# Substitutions in a nanobody designed against an ImmA/IrrE family metallo-endopeptidase

The binder covers a largely helical surface near the C-terminal end of the target sequence, where hydrophobic side chains lie among charged and polar ones. The target is an ImmA/IrrE family metallo-endopeptidase from an Acidobacteriota bacterium, and the binder is a 123-residue nanobody (VHH). Every structure and effect reported here comes from computation rather than measurement.

Target sequence: MKHFSLSRIREVFPEFNKRPITENDFWRACKRFRIIVKQLPLSVDGYCERRRGRYYILINSRLTGYKWLHTALHEFCHFLFDAPDQNENYVFYRRPYDRDSIRDGMKRTVEARERFADAFALIAMLPMPELERLAHEDLTENHELLRLCQERIKVRADYGL

Starting binder: QVQLQESGGGLVQAGGSLRLTCALSERLRRALSVGWFRQPPGKEREFVASLFGRAGTPHYTDSVKGRFTISRDNAENTLYLQMNSLKTEDTAVYYCAAFAIIRSGSDELFTYWGQGTQVTVSS

This is the structural model for those sequences.
Amino acid sequence: MKHFSLSRIREVFPEFNKRPITENDFWRACKRFRIIVKQLPLSVDGYCERRRGRYYILINSRLTGYKWLHTALHEFCHFLFDAPDQNENYVFYRRPYDRDSIRDGMKRTVEARERFADAFALIAMLPMPELERLAHEDLTENHELLRLCQERIKVRADYGL
Amino acid sequence: QVQLQESGGGLVQAGGSLRLTCALSERLRRALSVGWFRQPPGKEREFVASLFGRAGTPHYTDSVKGRFTISRDNAENTLYLQMNSLKTEDTAVYYCAAFAIIRSGSDELFTYWGQGTQVTVSS
């Protein structure tokens, strides 16, 4: 099980797992790190790439609300943990399949990184104090938020955060 | 003292039923979530079902929907998993879990696990 380096994360998001990380926090972080964010029609939710020394996060323009933010934070996680020391032209897709980059060992590594990035996004959006607060609310008519809370519990079980 | 103790596992033929029971200590009465996880042979522990919040809203992994029912007896502080239409793929060690804050003034949430009960489904 891969652990989270909270000290590194909190250099960027000081309130990580203490208060929800918002869309504004995401934009502020991207500006700080000179990440170019593009929103356009995609066949996938989002991806990230590095070209000529610039880092890009691309988000499907059809996404809104929690799904948008989850995707944005997921791709930002790849910037923090998966990208900095690679070749100048690097692409990390959330696409269903990149055949040229997947072998048994490589596929397992990609899958582990994707699970980690999903967990990062959920922890950022639903820190434990927020999850505790939401446990006392009636979420029966907010199906999307309720599902995020249930997924967040699974992340707690898997990562201890 | 925090304690979770599972019981009710065993050997059952495919298509059969079992009911798992988890006795929860009183300190877990206000856990923000309680649930069941399982570890199939040679695989990672995986989510099965949970109850979330004061409303006790159930959530199930897709492979058990319609076959398994999670419930809780508040008077006895006991969590149940009713498992019907069992398949060989349900063979696993089943763990009860609770997610709770035990100390006031601490921002620590703990995951508490039982020791597990073996469920074996033969064909």
């Amino acid at each position: 099980m891969k652990h989270f380096s909270l000290s590194r994360i909190r250099e960027v998001f000081p309130e990580f797992n203490k208060r929800p990380i918002t869309e504004n926090d995401f934009w502020r972080a991207c500006k700080r790190f000179r990440i170019i964010v593009k929103q356009l029609p995609l066949s996938v939710d989002g991806y990230c790439e590095r070209r000529r020394g610039r880092y890009y996060i691309l988000i499907n323009s059809r996404l809104t609300g929690y799904k948008w933010l989850h995707t944005a934070l997921h791709e930002f996680c790849h910037f923090l943990f998966d990208a900095p020391d690679q070749n100048e032209n690097y692409v990390f897709y959330r696409r269903p399949y990149d055949r040229d980059s997947i072998r048994d060992g490589m596929k397992r590594t990609v899958e582990a990184r994707e699970r980690f990035a999903d967990a990062f996004a959920l922890i950022a959006m639903l820190p434990m104090p927020e999850l505790e607060r939401l446990a006392h609310e009636d979420l029966t008519e907010n199906h999307e938020l309720l599902r995020l809370c249930q997924e967040r519990i699974k992340v707690r079980a898997d990562y201890g955060l | 003292q925090v304690q979770l103790q599972e019981s009710g596992g065993g050997l059952v033929q495919a298509g059969g039923s079992l009911r798992l029971t988890c006795a929860l200590s009183e300190r877990l009465r206000r856990a923000l979530s309680v649930g069941w996880f399982r570890q199939p042979p040679g695989k990672e522990r995986e989510f099965v079902a949970s109850l979330f919040g004061r409303a006790g809203t159930p959530h199930y992994t897709d492979s058990v929907k319609g076959r398994f029912t999670i419930s809780r007896d508040n008077a006895e502080n006991t969590l149940y998993l009713q498992m019907n239409s069992l398949k060989t793929e349900d063979t696993a060690v089943y763990y009860c879990a609770a997610f709770a804050i035990i100390r006031s003034g601490s921002d620590e949430l703990f995951t508490y696990w039982g020791q597990g009960t073996q469920v074996t489904v033969s064909s």

Numbering is sequential along each chain and follows no antibody scheme. Residues numbered above 123 belong to the target, and the rest to the binder unless stated otherwise. Each round modifies the parent sequence, meaning the best design so far, and is compared with it.

## Round 1: L109F

Leu109, in CDR3, packs against Met128 and Arg156 and hydrogen bonds to Arg156 through its backbone. With L109F, the binder is predicted to bind far better, and the substitution is carried forward.

Phe109 keeps the backbone bond and the Met128 contact, and packs on Pro129 and Glu132 in place of Arg156. The larger ring probably covers more of this surface.

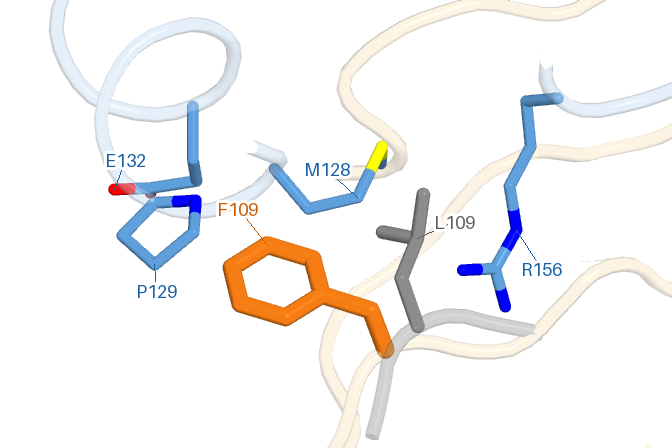
L109F beside target Met128, Pro129, Glu132 and Arg156, with the old side chain gray, the new one orange and target residues blue. In every panel, a dashed line is a polar contact in that particular model; the text goes by what most predictions agree on, which may be fewer bonds.

## Round 2: F52I

Phe52, in CDR2, sits against Leu131, Leu134, Ala135, Cys149 and Ile153. The computed verdict on F52I is strongly detrimental, and the parent sequence stands.

The variant cannot be placed reliably on the target. Isoleucine is hydrophobic, but its shorter, branched shape may fill this patch poorly.

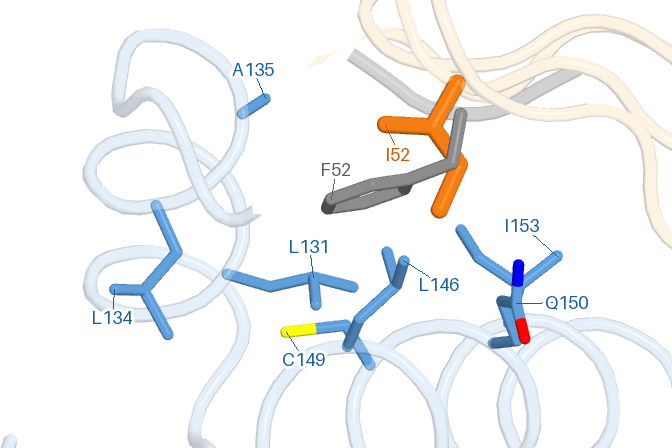
F52I laid onto the parent pose, near target Leu131, Leu134, Ala135, Cys149 and Ile153.

## Round 3: F52H

F52H puts histidine in place of the same phenylalanine in the hydrophobic patch. The variant is expected to fall far short of the parent sequence and is dropped.

Again, no dependable binding geometry emerges. Histidine retains a flat ring but is smaller and polar, which suggests that the site needs both bulk and hydrophobicity.

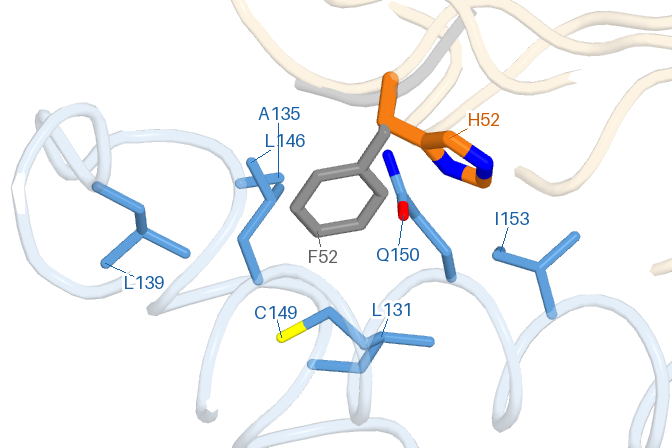
F52H laid onto the parent pose, near target Leu131, Ala135, Cys149 and Ile153.

## Round 4: A55R and F110P

Ala55, in CDR2, has no consistent target contact, and Phe110, in CDR3, only grazes Arg156. If both substitutions are made, predicted binding improves, and the pair enters the parent sequence.

Arg55 forms a salt bridge with Asp138, while Pro110 remains marginal to Arg156. His59 gains a hydrogen bond to Glu151, but the Leu32–Leu131 contact and the Arg103–Glu132 salt bridge are lost. Charge pairing or a stiffer CDR3 could help, and this round cannot separate them.

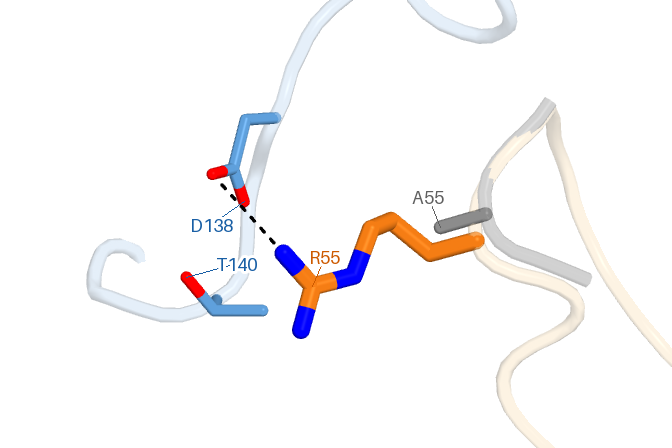
A55R beside target Asp138 and Thr140.

## Round 5: G53R

Gly53, in CDR2, lightly touches Ala135. G53R is computed to be highly detrimental and is not kept.

Arg53 finds no steady partner. Although Leu32 and Phe52 gain some packing, Phe52 loses Ile153 and Arg54 loses its backbone-to-backbone hydrogen bond with Ala135. The loop may need glycine's small size or conformational freedom to lie against the target.

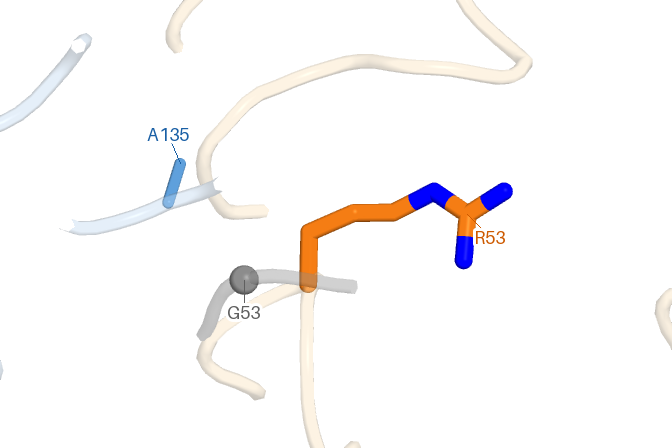
G53R beside target Ala135.

## Round 6: F109Y

Phe109 rests on Met128, Pro129 and Glu132, with its backbone bonded to Arg156. Given F109Y, the variant is expected to roughly equal the parent sequence, which is retained.

Tyr109 preserves these contacts and adds a hydrogen bond to Glu132. That bond may only repay the cost of stripping water from the polar groups.

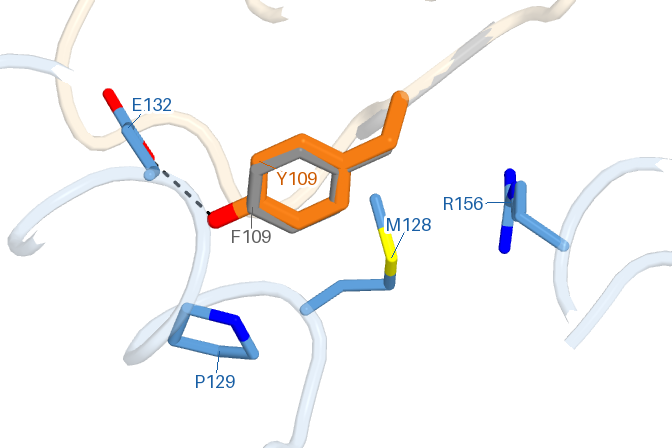
F109Y with target Met128, Pro129, Glu132 and Arg156.

## Round 7: F99Y

Phe99, in CDR3, packs against Ile153, Arg156 and Ala157. If it becomes tyrosine, the binder is predicted to bind far worse, so Phe99 stays.

The variant has no reliably modelled pose. The hydroxyl tolerated at position 109 may lack room or a bonding partner here.

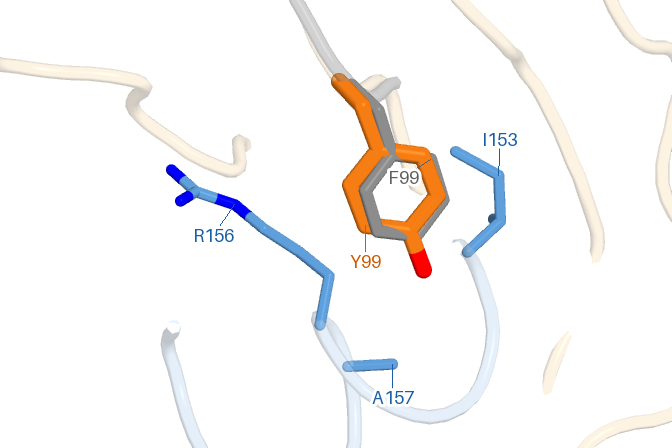
F99Y with target Ile153, Arg156 and Ala157.

## Round 8: S104Y

Ser104, in CDR3, hydrogen bonds to Glu132. The computed effect of S104Y is inconsequential, leaving the parent sequence unchanged.

Tyr104 makes no lasting target contact, and the His59–Glu151 hydrogen bond also disappears. Neither lost bond appears essential.

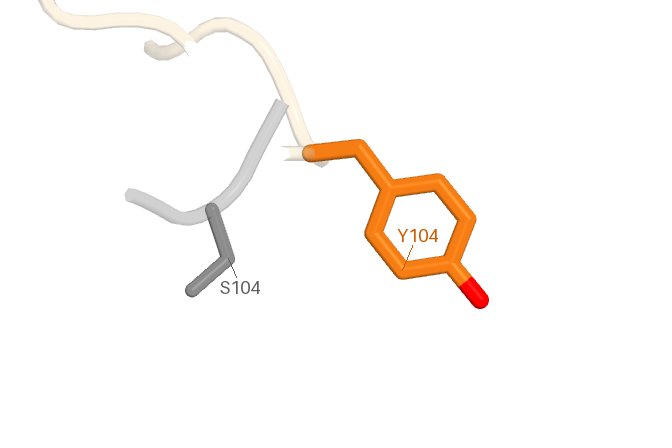
S104Y, with the old binder laid onto the new pose and no target residue close enough to draw.

## Round 9: F99M

F99M replaces the ring lying on Ile153, Arg156 and Ala157 with a flexible chain. The variant is expected to trail the parent sequence by a wide margin and is discarded.

Met99 keeps Ile153 and Arg156 and reaches Met128, but loses Ala157. Extra packing by Leu32 and Phe52 does not compensate, possibly because methionine cannot reproduce the ring's broad, rigid face.

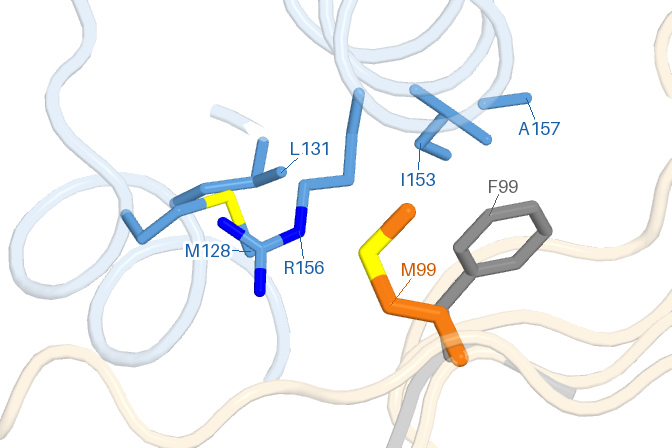
F99M among target Met128, Leu131, Ile153, Arg156 and Ala157.

## Round 10: R54S and I101N

Arg54, in CDR2, packs on His136 and bonds to the Ala135 backbone, while Ile101, in CDR3, packs on Glu132. With both substitutions, predicted binding is worse, and neither is adopted.

Ser54 keeps the backbone bond but loses His136, and Asn101 scarcely reaches Glu132. Leu32 regains Leu131, and His59 loses its bond to Glu151. Reduced packing at either substituted site could explain the decline.

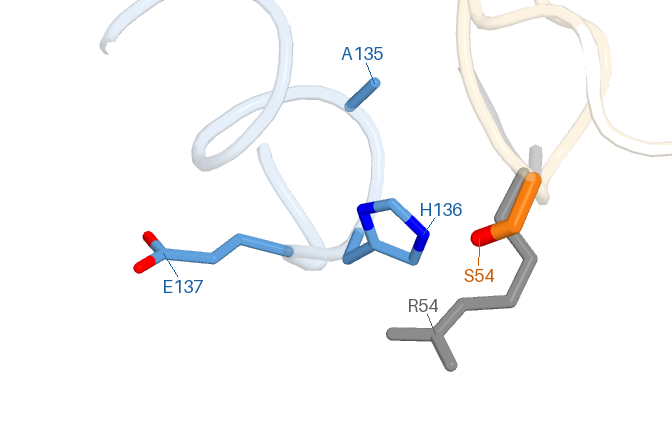
R54S beside target Ala135, His136 and Glu137.

## Round 11: R55S

Arg55 forms the salt bridge with Asp138. R55S is computed to be roughly neutral, and arginine remains in the parent sequence.

Ser55 has no consistent target contact, so the salt bridge appears dispensable. This hints that the gain in round 4 owes more to F110P, although that substitution is not tested alone.

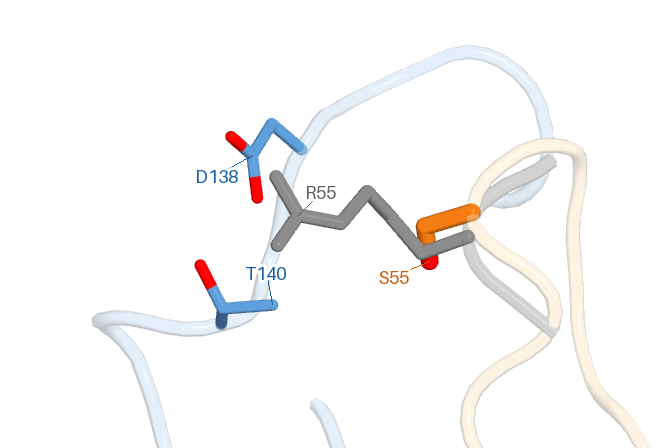
R55S beside target Asp138 and Thr140.

## Round 12: F99L

F99L exchanges the phenylalanine on Ile153, Arg156 and Ala157 for a branched aliphatic residue. The variant is expected to fall short of the parent sequence and is set aside.

Leu99 packs on Met128 and Arg156 but loses Ile153 and Ala157, and His59 switches its hydrogen bond from Glu151 to Gln150. Hydrophobicity alone seems insufficient here. The contacts do not explain why leucine costs less than methionine.

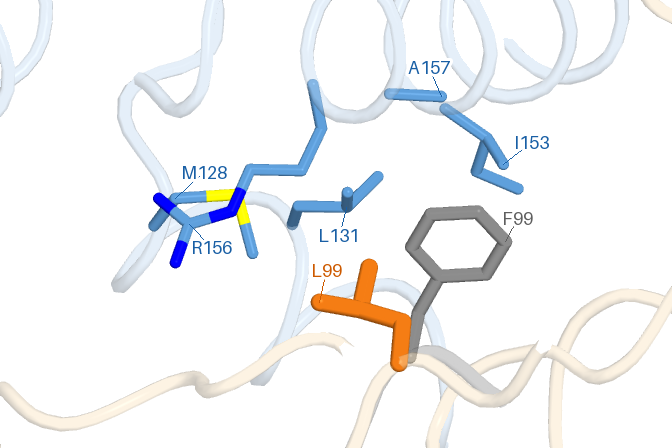
F99L among target Met128, Leu131, Ile153, Arg156 and Ala157.

## Round 13: T57Y

Thr57, in CDR2, packs on Leu146. If T57Y is made, the binder is predicted to bind better, and this variant becomes the parent sequence.

Tyr57 keeps Leu146 and also packs on Leu139 and Thr140 in a target loop. It hydrogen bonds to Asp138, Thr140 and the backbone of Leu139 and Thr140. Leu32 and Phe52 gain packing, while Phe109 loses Pro129 and Glu132. Tyrosine probably suits this site because its ring covers nonpolar surface while its hydroxyl reaches the loop's polar groups.

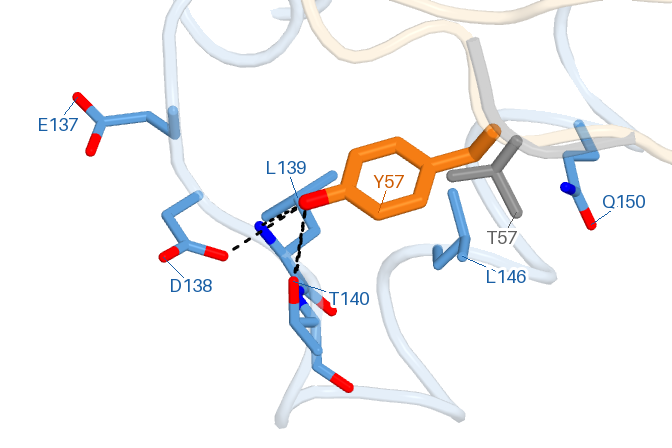
T57Y with target Asp138, Leu139, Thr140 and Leu146.

## Round 14: S33L and F52I

Ser33, in CDR1, touches Ile153, and Phe52 occupies its hydrophobic patch, which now includes Leu139. The computed verdict on the pair is strongly detrimental, and both are rejected.

The binder shifts on the target. Leu33 packs on Leu131, Ala135 and Ile153, Ile52 touches only Cys149, Gln150 and Ile153, and Leu32 moves to Ala135 and His136. Leu33 thus takes over part of the ring's territory, apparently without replacing its contribution. The result agrees with round 2, but the separate effect of S33L is unknown.

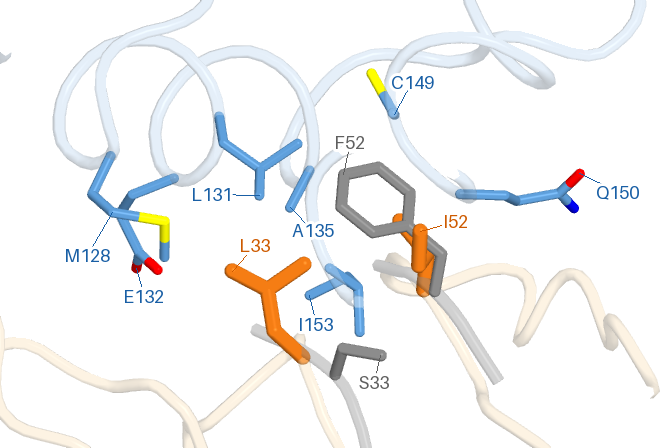
F52I and S33L near target Leu131, Ala135, Cys149, Gln150 and Ile153.

## Round 15: Y57S

Tyr57 packs on Leu139, Thr140 and Leu146 and hydrogen bonds along the loop from Asp138 to Thr140. Given Y57S, the variant is expected to fall far below the parent sequence, so tyrosine stays.

Ser57 still touches Leu139 and Leu146 and bonds to the Leu139 backbone, but loses Asp138 and Thr140. Contacts also rearrange elsewhere, with Ser33 leaving Ile153 and framework Phe37 leaving Ala157. Serine is probably too short to brace the binder against the loop.

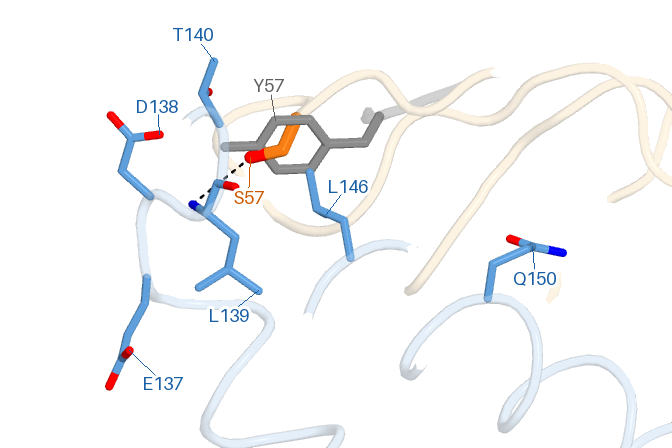
Y57S with target Asp138, Leu139, Thr140 and Leu146.

## Round 16: L32P and Y57F

Leu32, in CDR1, packs on Leu131, Glu132 and Ile153, and Tyr57 both packs on and hydrogen bonds to the target loop. If both substitutions are made, predicted binding is far worse, and the parent sequence is retained.

Pro32 touches only Glu132. Phe57 keeps the ring's packing but forms none of its hydrogen bonds, and Phe52 loses Ile153. The missing hydroxyl, the reduced CDR1 packing or both may be responsible.

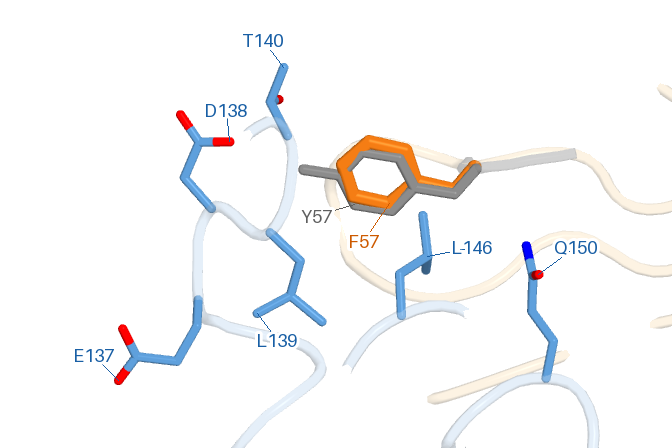
Y57F with target Asp138, Leu139, Thr140 and Leu146.

## Final design and target preferences

The best design is the round 13 variant, carrying A55R, T57Y, L109F and F110P. It has a confidently modelled interface and is predicted to bind far better than the starting binder.

Final binder: QVQLQESGGGLVQAGGSLRLTCALSERLRRALSVGWFRQPPGKEREFVASLFGRRGYPHYTDSVKGRFTISRDNAENTLYLQMNSLKTEDTAVYYCAAFAIIRSGSDEFPTYWGQGTQVTVSS

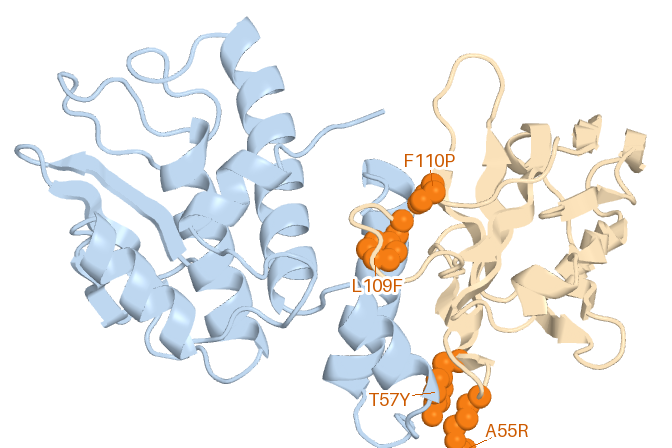
The whole final complex, with the target pale blue, the binder pale orange and side chains that differ from the start as orange spheres.

The predictions favor an interface carried by aromatic side chains. Phenylalanine is preferred at binder position 52, against the patch around Leu131, Ala135 and Cys149, and at position 99, against Ile153, Arg156 and Ala157. Position 109 favors a ring beside Met128, either phenylalanine or tyrosine. Position 57 favors tyrosine, which combines packing on Leu146 with hydrogen bonds to the loop from Asp138 to Thr140.

The predictions also support keeping Gly53 and, less certainly, Leu32, Arg54, Ile101 and Pro110, which are changed only in pairs. Positions 55 and 104 appear permissive, and their polar contacts seem to add little. The changes to avoid are smaller or more polar replacements for Phe52 and Phe99, a bulky residue at position 53 and a short side chain at position 57.